Side-chain requirements of a minibinder against RuvB

A binding site built from strands, loops and helices poses a mixed chemical problem: a partner must satisfy backbone hydrogen bonds, cover nonpolar side chains and accommodate nearby charges all at once. The site considered here belongs to the bacterial Holliday junction branch migration complex subunit RuvB. Every structure and outcome below reflects a computed picture of the interface, and none is measured in a laboratory.

Target sequence: MVEEVLYPALEDFALDIVVGKGPAARSIRLDLPRFTLIGATTRTGLLTGPLRDRFGIAFRLDYYSPKELSQIIIRSARILNVDIDVEGALEIARRSRGTPRLANRLLRRVRDWAQVKGDGVIDEDCAAQALSFFEVDSLGLDSVDNRILELLCQQFAGRPVGLSTLSSALSEDPETLEDVYEPYLMQQGLLIRTPKGRQATDRAYDHLGLMRPTGKR

Starting binder sequence: GPPTLKERLRDAIRILRAALRIARKKGDNENLAQGLERAIRRVEEYLKRAKDEPAKDVFVVEIFVPPR

A model of the two together, with the target as the first chain:
């Protein structure tokens, strides 16, 4: 994985990993005060902390907004010769969990649906119908995402829950929960990490159509 | 002499484009390829507005690659 290559180099303060492996790649020596660091990571914030005050310019690219994803979808549709409007692209984008891979996958599924069930043109209604047919929920959450929220909201009644407890209850590896599922749920405001554990937010209750337990908020 | 800000930005773009070519050739991480494209566009946009001045000490491009 790209993160594994980058992470060891950052820990060593090494220029060995600054840039890809191609012939045009550049090795950038760590010469304070002058260096350039280019990295890709599956974990945000690896470059924060001790070096932050020394950053002259920092481009930190996070999950994609629906607007950014709609632009990706429109470009992909052009390559695929798919007729889509802006509203259709945005509908797919909203359910793509801020990730280009999912956005392009959903575009292909909606395209196939539109060709079979419609006239091959993707507008907002077509995209919404196709995505509902494929059981993609309104935030793009998968079954594990929703089980995390259900467990926090229902089985633990909104109380903070430790990572090991979630891992056991879901039969999921704790690193997978912490690194793959929780970051998106947190970014969407559905889950928070507190000193006492993970806790669902009011937005999570709204998403599931549930009422927060009474009395002790 | 020491590089200017524009020279550092052009070098970063060159490096990012090389990385993008490799990522597309492998074809196994669409999120990485898209992230590299986005990074290139952001640095190019900044370069268009950058003044010709001495480079700052540290220039960072951190690309989050969604794991799924």
């Amino acid at each position: 994985m790209v993160e594994e290559v980058l992470y060891p180099a950052l820990e060593d303060f090494a220029l060995d990993i600054v840039v890809g492996k191609g012939p045009a790649a550049r090795s950038i020596r760590l010469d304070l005060p002058r260096f350039t660091l280019i990295g890709a990571t599956t974990r945000t914030g690896l470059l924060t902390g001790p070096l932050r005050d020394r950053f002259g310019i920092a481009f930190r690219l996070d999950y994609y907004s629906p607007k950014e994803l709609s632009q990706i979808i429109i470009r992909s549709a052009r390559i695929l010769n798919v007729d889509i409007d802006v509203e259709g692209a945005l509908e797919i984008a909203r359910r793509s969990r801020g990730t280009p891979r999912l956005a392009n996958r959903l575009l292909r599924r909606v395209r196939d649906w539109a060709q079979v069930k419609g006239d091959g043109v993707i507008d907002e209604d077509c995209a919404a119908q196709a995505l509902s047919f494929f059981e993609v929920d309104s935030l793009g959450l998968d079954s594990v995402d929703n089980r995390i929220l259900e467990l926090l909201c229902q089985q633990f009644a909104g109380r903070p829950v430790g990572l090991s407890t979630l891992s056991s209850a879901l039969s999921e590896d704790p690193e997978t929960l912490e690194d793959v599922y929780e970051p998106y749920l947190m970014q969407q405001g559905l889950l928070i990490r507190t000193p006492k554990g993970r806790q669902a937010t009011d937005r999570a209750y709204d998403h599931l159509g549930l009422m927060r337990p009474t009395g002790k908020r | 002499g020491p590089p200017t800000l524009k020279e550092r930005l052009r070098d970063a773009i060159r490096i990012l484009r090389a990385a993008l070519r490799i990522a597309r050739k492998k074809g196994d991480n669409e999120n990485l390829a898209q992230g590299l494209e986005r990074a290139i566009r952001r640095v190019e946009e900044y370069l268009k507005r950058a003044k010709d001045e001495p480079a700052k000490d540290v220039f960072v491009v951190e690309i989050f690659v969604p794991p799924r």

The 68-residue binder has two helices and a strand that pairs with target backbone along both edges. It serves as the initial running best, and each mutant is made from, and compared with, the running best of the moment.

The F64L mutant is predicted to bind more weakly. At the end of the binder's strand, Phe64 lies against target Thr42, Thr44, Asp62 and Tyr63. The mutant cannot be placed reliably, but leucine plausibly fills this space less well than a broad ring.

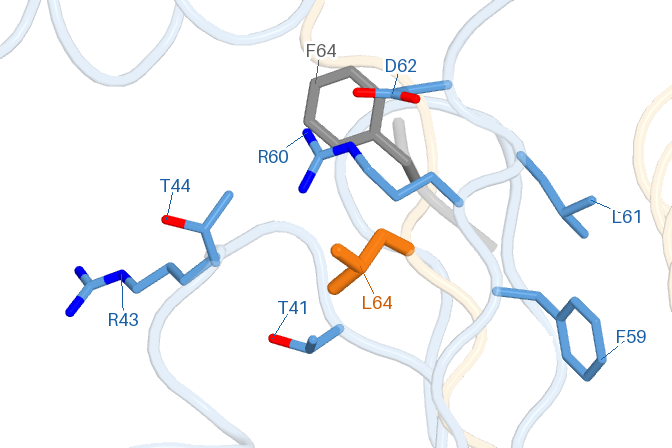
F64L is shown near target Thr44 and Asp62, with the old side chain gray, the new one orange and target residues blue. Here and below, any dashes link polar atoms that lie close in one sampled model; the description keeps to bonds found in a majority of the models.

Weaker binding is also predicted for E62L. In the strand, binder Glu62 touches target Thr41 and Leu47 and pairs its backbone with Phe59 and Leu61. The leucine variant has no dependable bound structure, so a need for the carboxylate is only an inference.

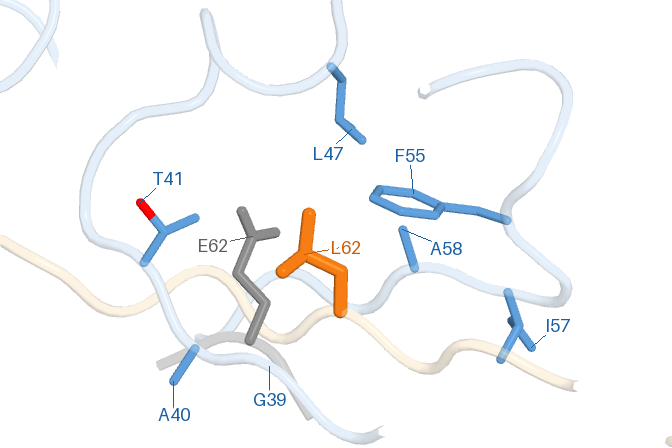
E62L appears beside target Thr41, Leu47 and Phe55.

N31W lowers the predicted affinity. Asn31, on the binder's second helix, hydrogen-bonds to the backbone of target Arg101. Tryptophan may be too bulky to preserve that close approach, although its position is unresolved.

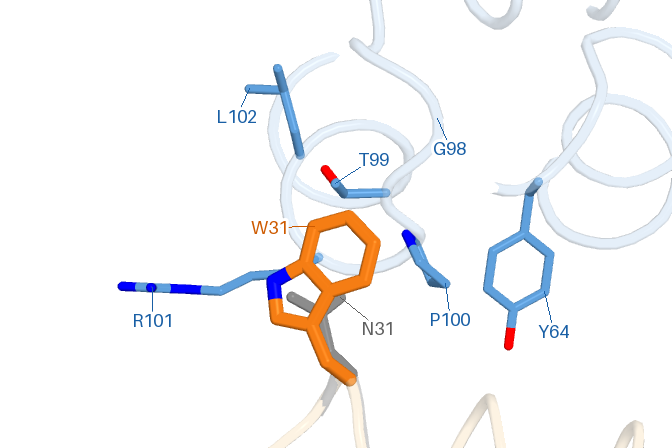
N31W is laid onto the earlier design's pose near target Pro100 and Arg101.

With R38H, the design is expected to bind more weakly. From the second helix, Arg38 rests on target Leu61 and Tyr64, hydrogen-bonds to the Asp62 backbone and forms a salt bridge with Glu68. No reliable complex emerges with histidine, which is probably too short and too seldom charged to do all this.

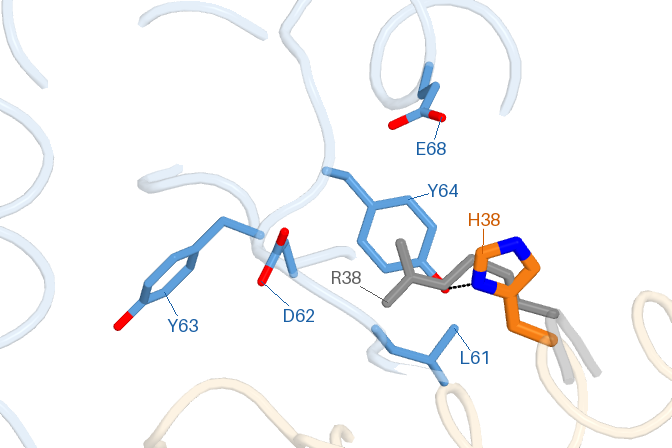
R38H is drawn with target Leu61, Asp62, Tyr64 and Glu68.

R42H likewise weakens predicted binding. One helical turn along, binder Arg42 also meets target Leu61 and pairs with Glu68. The mutant's placement is uncertain, but both histidine results suggest that this acidic spot favors long, positive side chains.

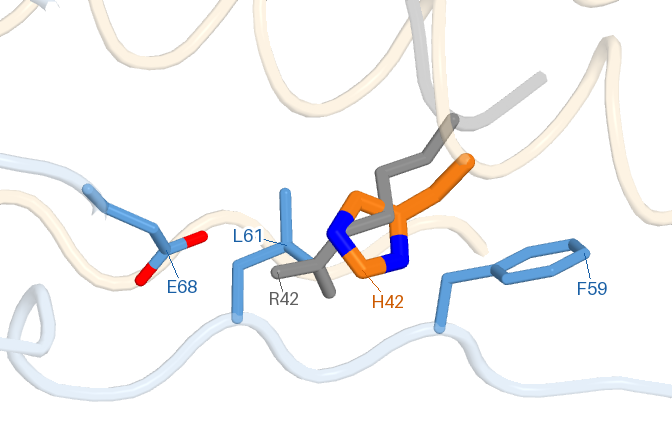
R42H is shown with target Phe59, Leu61 and Glu68.

The V58N mutant is predicted to bind more tightly and becomes the running best. In the loop before the binder's strand, Val58 contacts target Phe35, Arg54 and Phe55. Asparagine keeps the backbone pairing with target Gly56 and Ile57 and adds hydrogen bonds to the backbone of Phe35 and Arg54. Valine's side chain cannot make these bonds, which may explain the gain, though other contacts shift too.

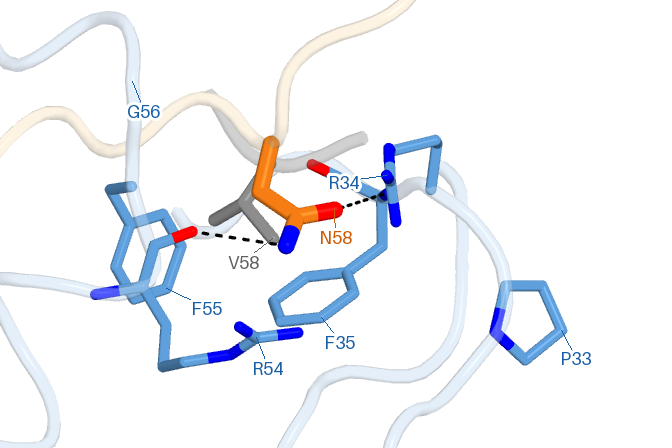
V58N sits among target Phe35, Arg54, Phe55 and Gly56.

R8P reduces the computed affinity. Arg8, on the binder's first helix, hydrogen-bonds to target Thr36 and the Phe35 backbone. Proline cannot supply these bonds and may also distort the helix; the mutant's binding mode is undetermined.

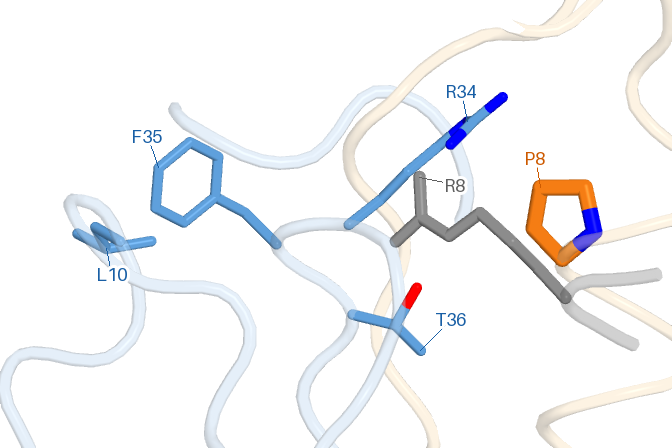
R8P appears near target Arg34, Phe35 and Thr36.

For A39I, predicted binding is far weaker. Ala39, on the binder's second helix, only grazes target Leu61, and the mutant yields no trustworthy complex. The contacts do not explain so large a loss, though a branched side chain might crowd the packing around the helix.

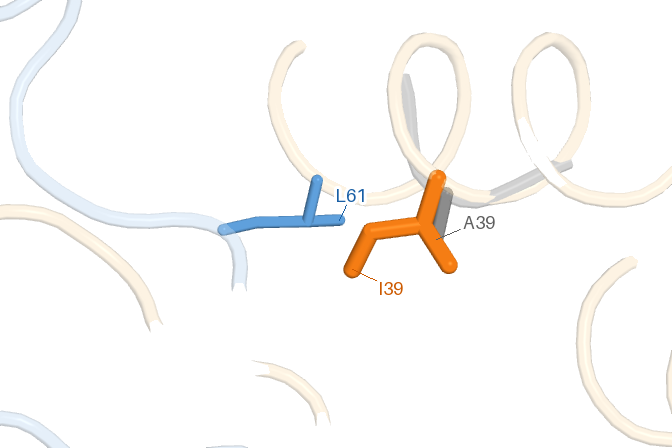
A39I is laid onto the earlier design's pose beside target Leu61.

F64N is also predicted to bind far more weakly. Binder Phe64 now touches target Arg43 as well as its earlier neighbors, whereas the asparagine variant cannot be positioned with confidence. Since both a nonpolar and a polar replacement lose ground, the ring's size and shape probably matter.

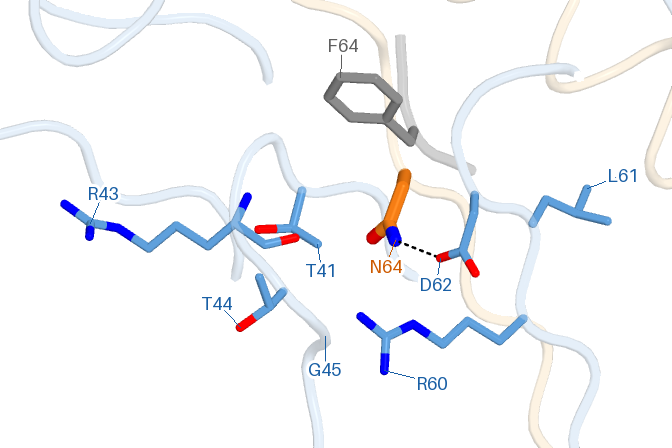
F64N is drawn with target Arg43, Thr44 and Asp62.

The R8S mutation loosens predicted binding. Serine makes no consistent contact with the target, giving up arginine's bonds to Phe35 and Thr36. Together with the proline result, this suggests that lost reach matters even without a kink in the helix.

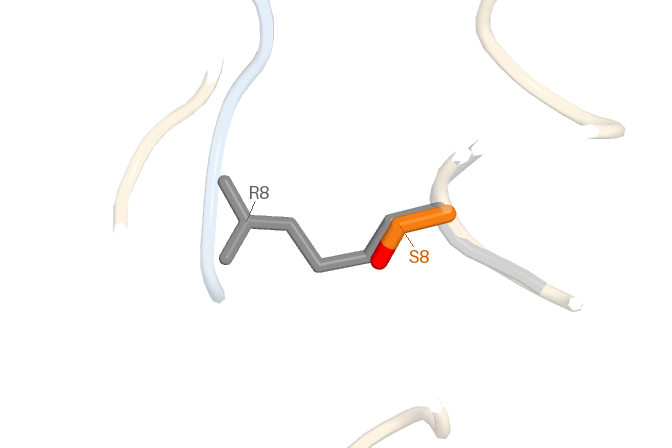
R8S is shown with the old binder laid onto the new pose and no target residue close enough to draw.

K56Y is expected to bind more weakly. Binder Lys56, in the loop before the strand, hydrogen-bonds to target Arg34 through its own backbone. Tyrosine could in principle do the same, and with no reliable mutant structure the contacts leave the loss unexplained.

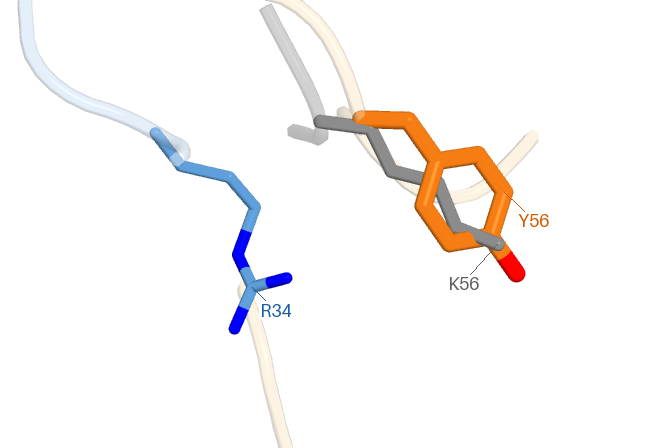
K56Y appears beside target Arg34.

Predicted affinity falls sharply with P67I. In the binder's tail, Pro67 nestles against target Thr42 and Val180. Its rigid ring may hold the tail in a shape that isoleucine does not favor, although the mutant's arrangement is uncertain.

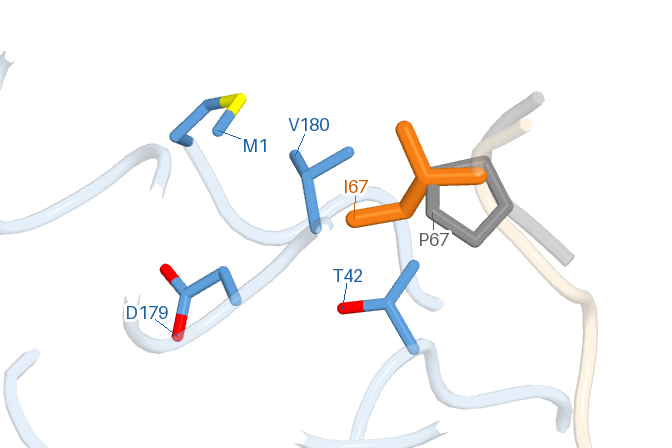
P67I is shown with target Thr42, Asp179 and Val180.

R68D gives much weaker modelled binding. Although close to the positive target Arg97, the binder's terminal Arg68 forms salt bridges with target Asp142 and Asp145 and leans on Val180 and Tyr181. The mutant has no clear placement, but reversing the charge presumably turns those attractions into repulsion.

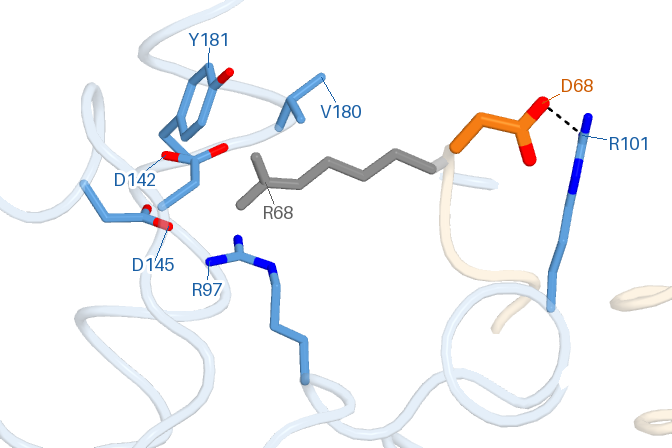
R68D is drawn among target Arg97, Asp142, Asp145 and Tyr181.

With F59I, the design is predicted to bind more tightly, and the mutation joins V58N in the running best. Like phenylalanine, this strand isoleucine pairs its backbone with target Phe35 and Leu37 and touches Thr36 and Ile57. Elsewhere, binder Leu5 regains a contact with target Ile57 that was lost with V58N, and binder Leu9 reaches target Phe59. The smaller, strand-favoring residue may let the first helix settle closer.

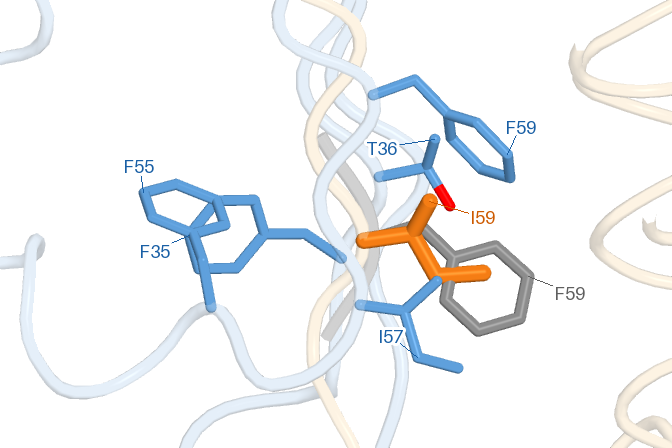
F59I appears with target Thr36, Ile57 and Phe59.

Q34Y raises the predicted affinity and is also carried forward. On the second helix, binder Gln34 touches target Pro100 and bonds through its backbone to Tyr64. Tyrosine retains both interactions, lies against target Ile72 and hydrogen-bonds to Asn104, while binder Glu37 gains a salt bridge with target Arg75. A ring with a polar tip seems well matched to this partly nonpolar patch.

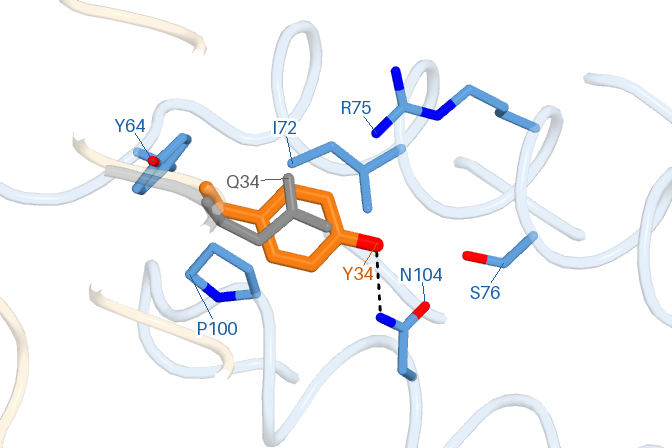
Q34Y is shown among target Tyr64, Ile72, Pro100 and Asn104.

The N31H mutant is predicted to bind far more weakly. Histidine still touches and hydrogen-bonds to target Arg101, but asparagine's bond to that residue's backbone is gone, and binder Glu30 no longer rests against it. As with tryptophan, a ring appears to be a poor substitute for the compact amide.

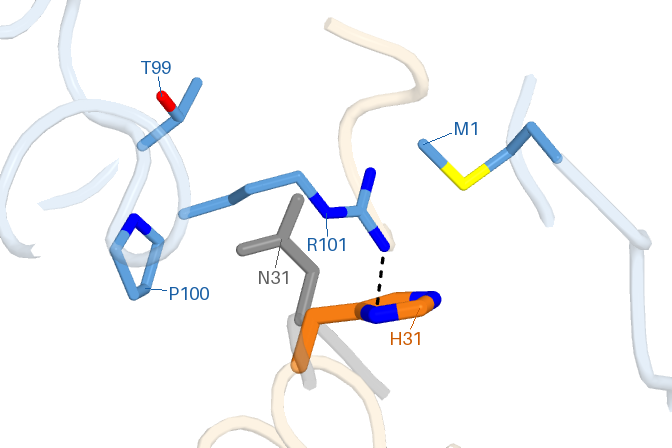
N31H is drawn beside target Thr99, Pro100 and Arg101.

Binding is computed to be weaker for V65M. Just past the strand, binder Val65 pairs its backbone with target Thr41. Methionine keeps that pairing and adds packing against target Ala40 and Thr41, while binder Lys56 loses its bond to target Arg34 and binder Glu62 shifts from target Leu46 to Leu47. The local contacts do not account for the decline.

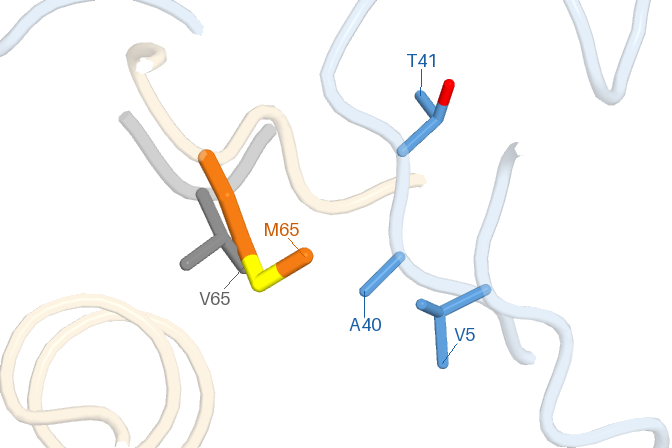
V65M appears near target Val5, Ala40 and Thr41.

L5F is expected to bind more weakly. Both leucine and phenylalanine reach target Ile57 from the first helix. In the mutant, however, binder Arg8 lies near the like-charged target Arg34, and binder Lys56 loses its bond to that residue. The larger ring may nudge this part of the binder into a less favorable position.

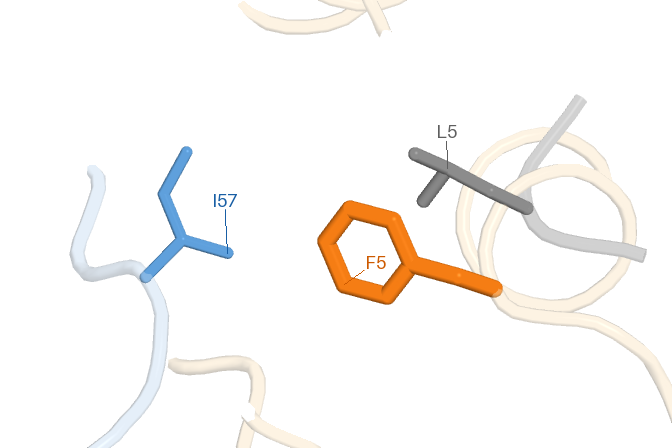
L5F is shown beside target Ile57.

The best design overall is Q34Y/V58N/F59I. Its interface is modelled with confidence, and it is predicted to bind far more tightly than the starting design.

Final binder sequence: GPPTLKERLRDAIRILRAALRIARKKGDNENLAYGLERAIRRVEEYLKRAKDEPAKDNIVVEIFVPPR

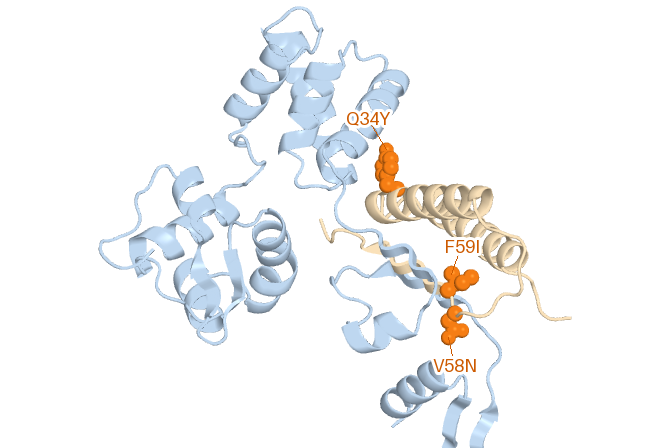
The whole final complex is shown with the target pale blue, the binder pale orange and the side chains changed by Q34Y/V58N/F59I as orange spheres.

The predictions favor a binder whose residues 58 to 65 run between target segments 35 to 41 and 56 to 61, pairing backbone with both. Along this stretch they prefer an amide that can bond to target backbone at Asn58, a branched nonpolar side chain at Ile59, glutamate over leucine at position 62, an aromatic ring at Phe64 and compact valine over methionine at position 65. In the tail they favor rigid Pro67 and a positive Arg68 facing target Asp142.

On the binder's helices, the preferred residues are a long hydrogen-bond donor at Arg8, a small amide at Asn31, a hydroxyl-bearing ring at Tyr34, and Arg38 and Arg42 facing target Glu68. The changes most strongly disfavored are added bulk at Ala39, histidine at position 31, a small polar residue at 64, isoleucine in place of Pro67 and a negative charge at 68. Aromatic replacements at binder positions 5, 31 and 56 also lower predicted affinity, so extra size appears useful only where the target offers a matching surface.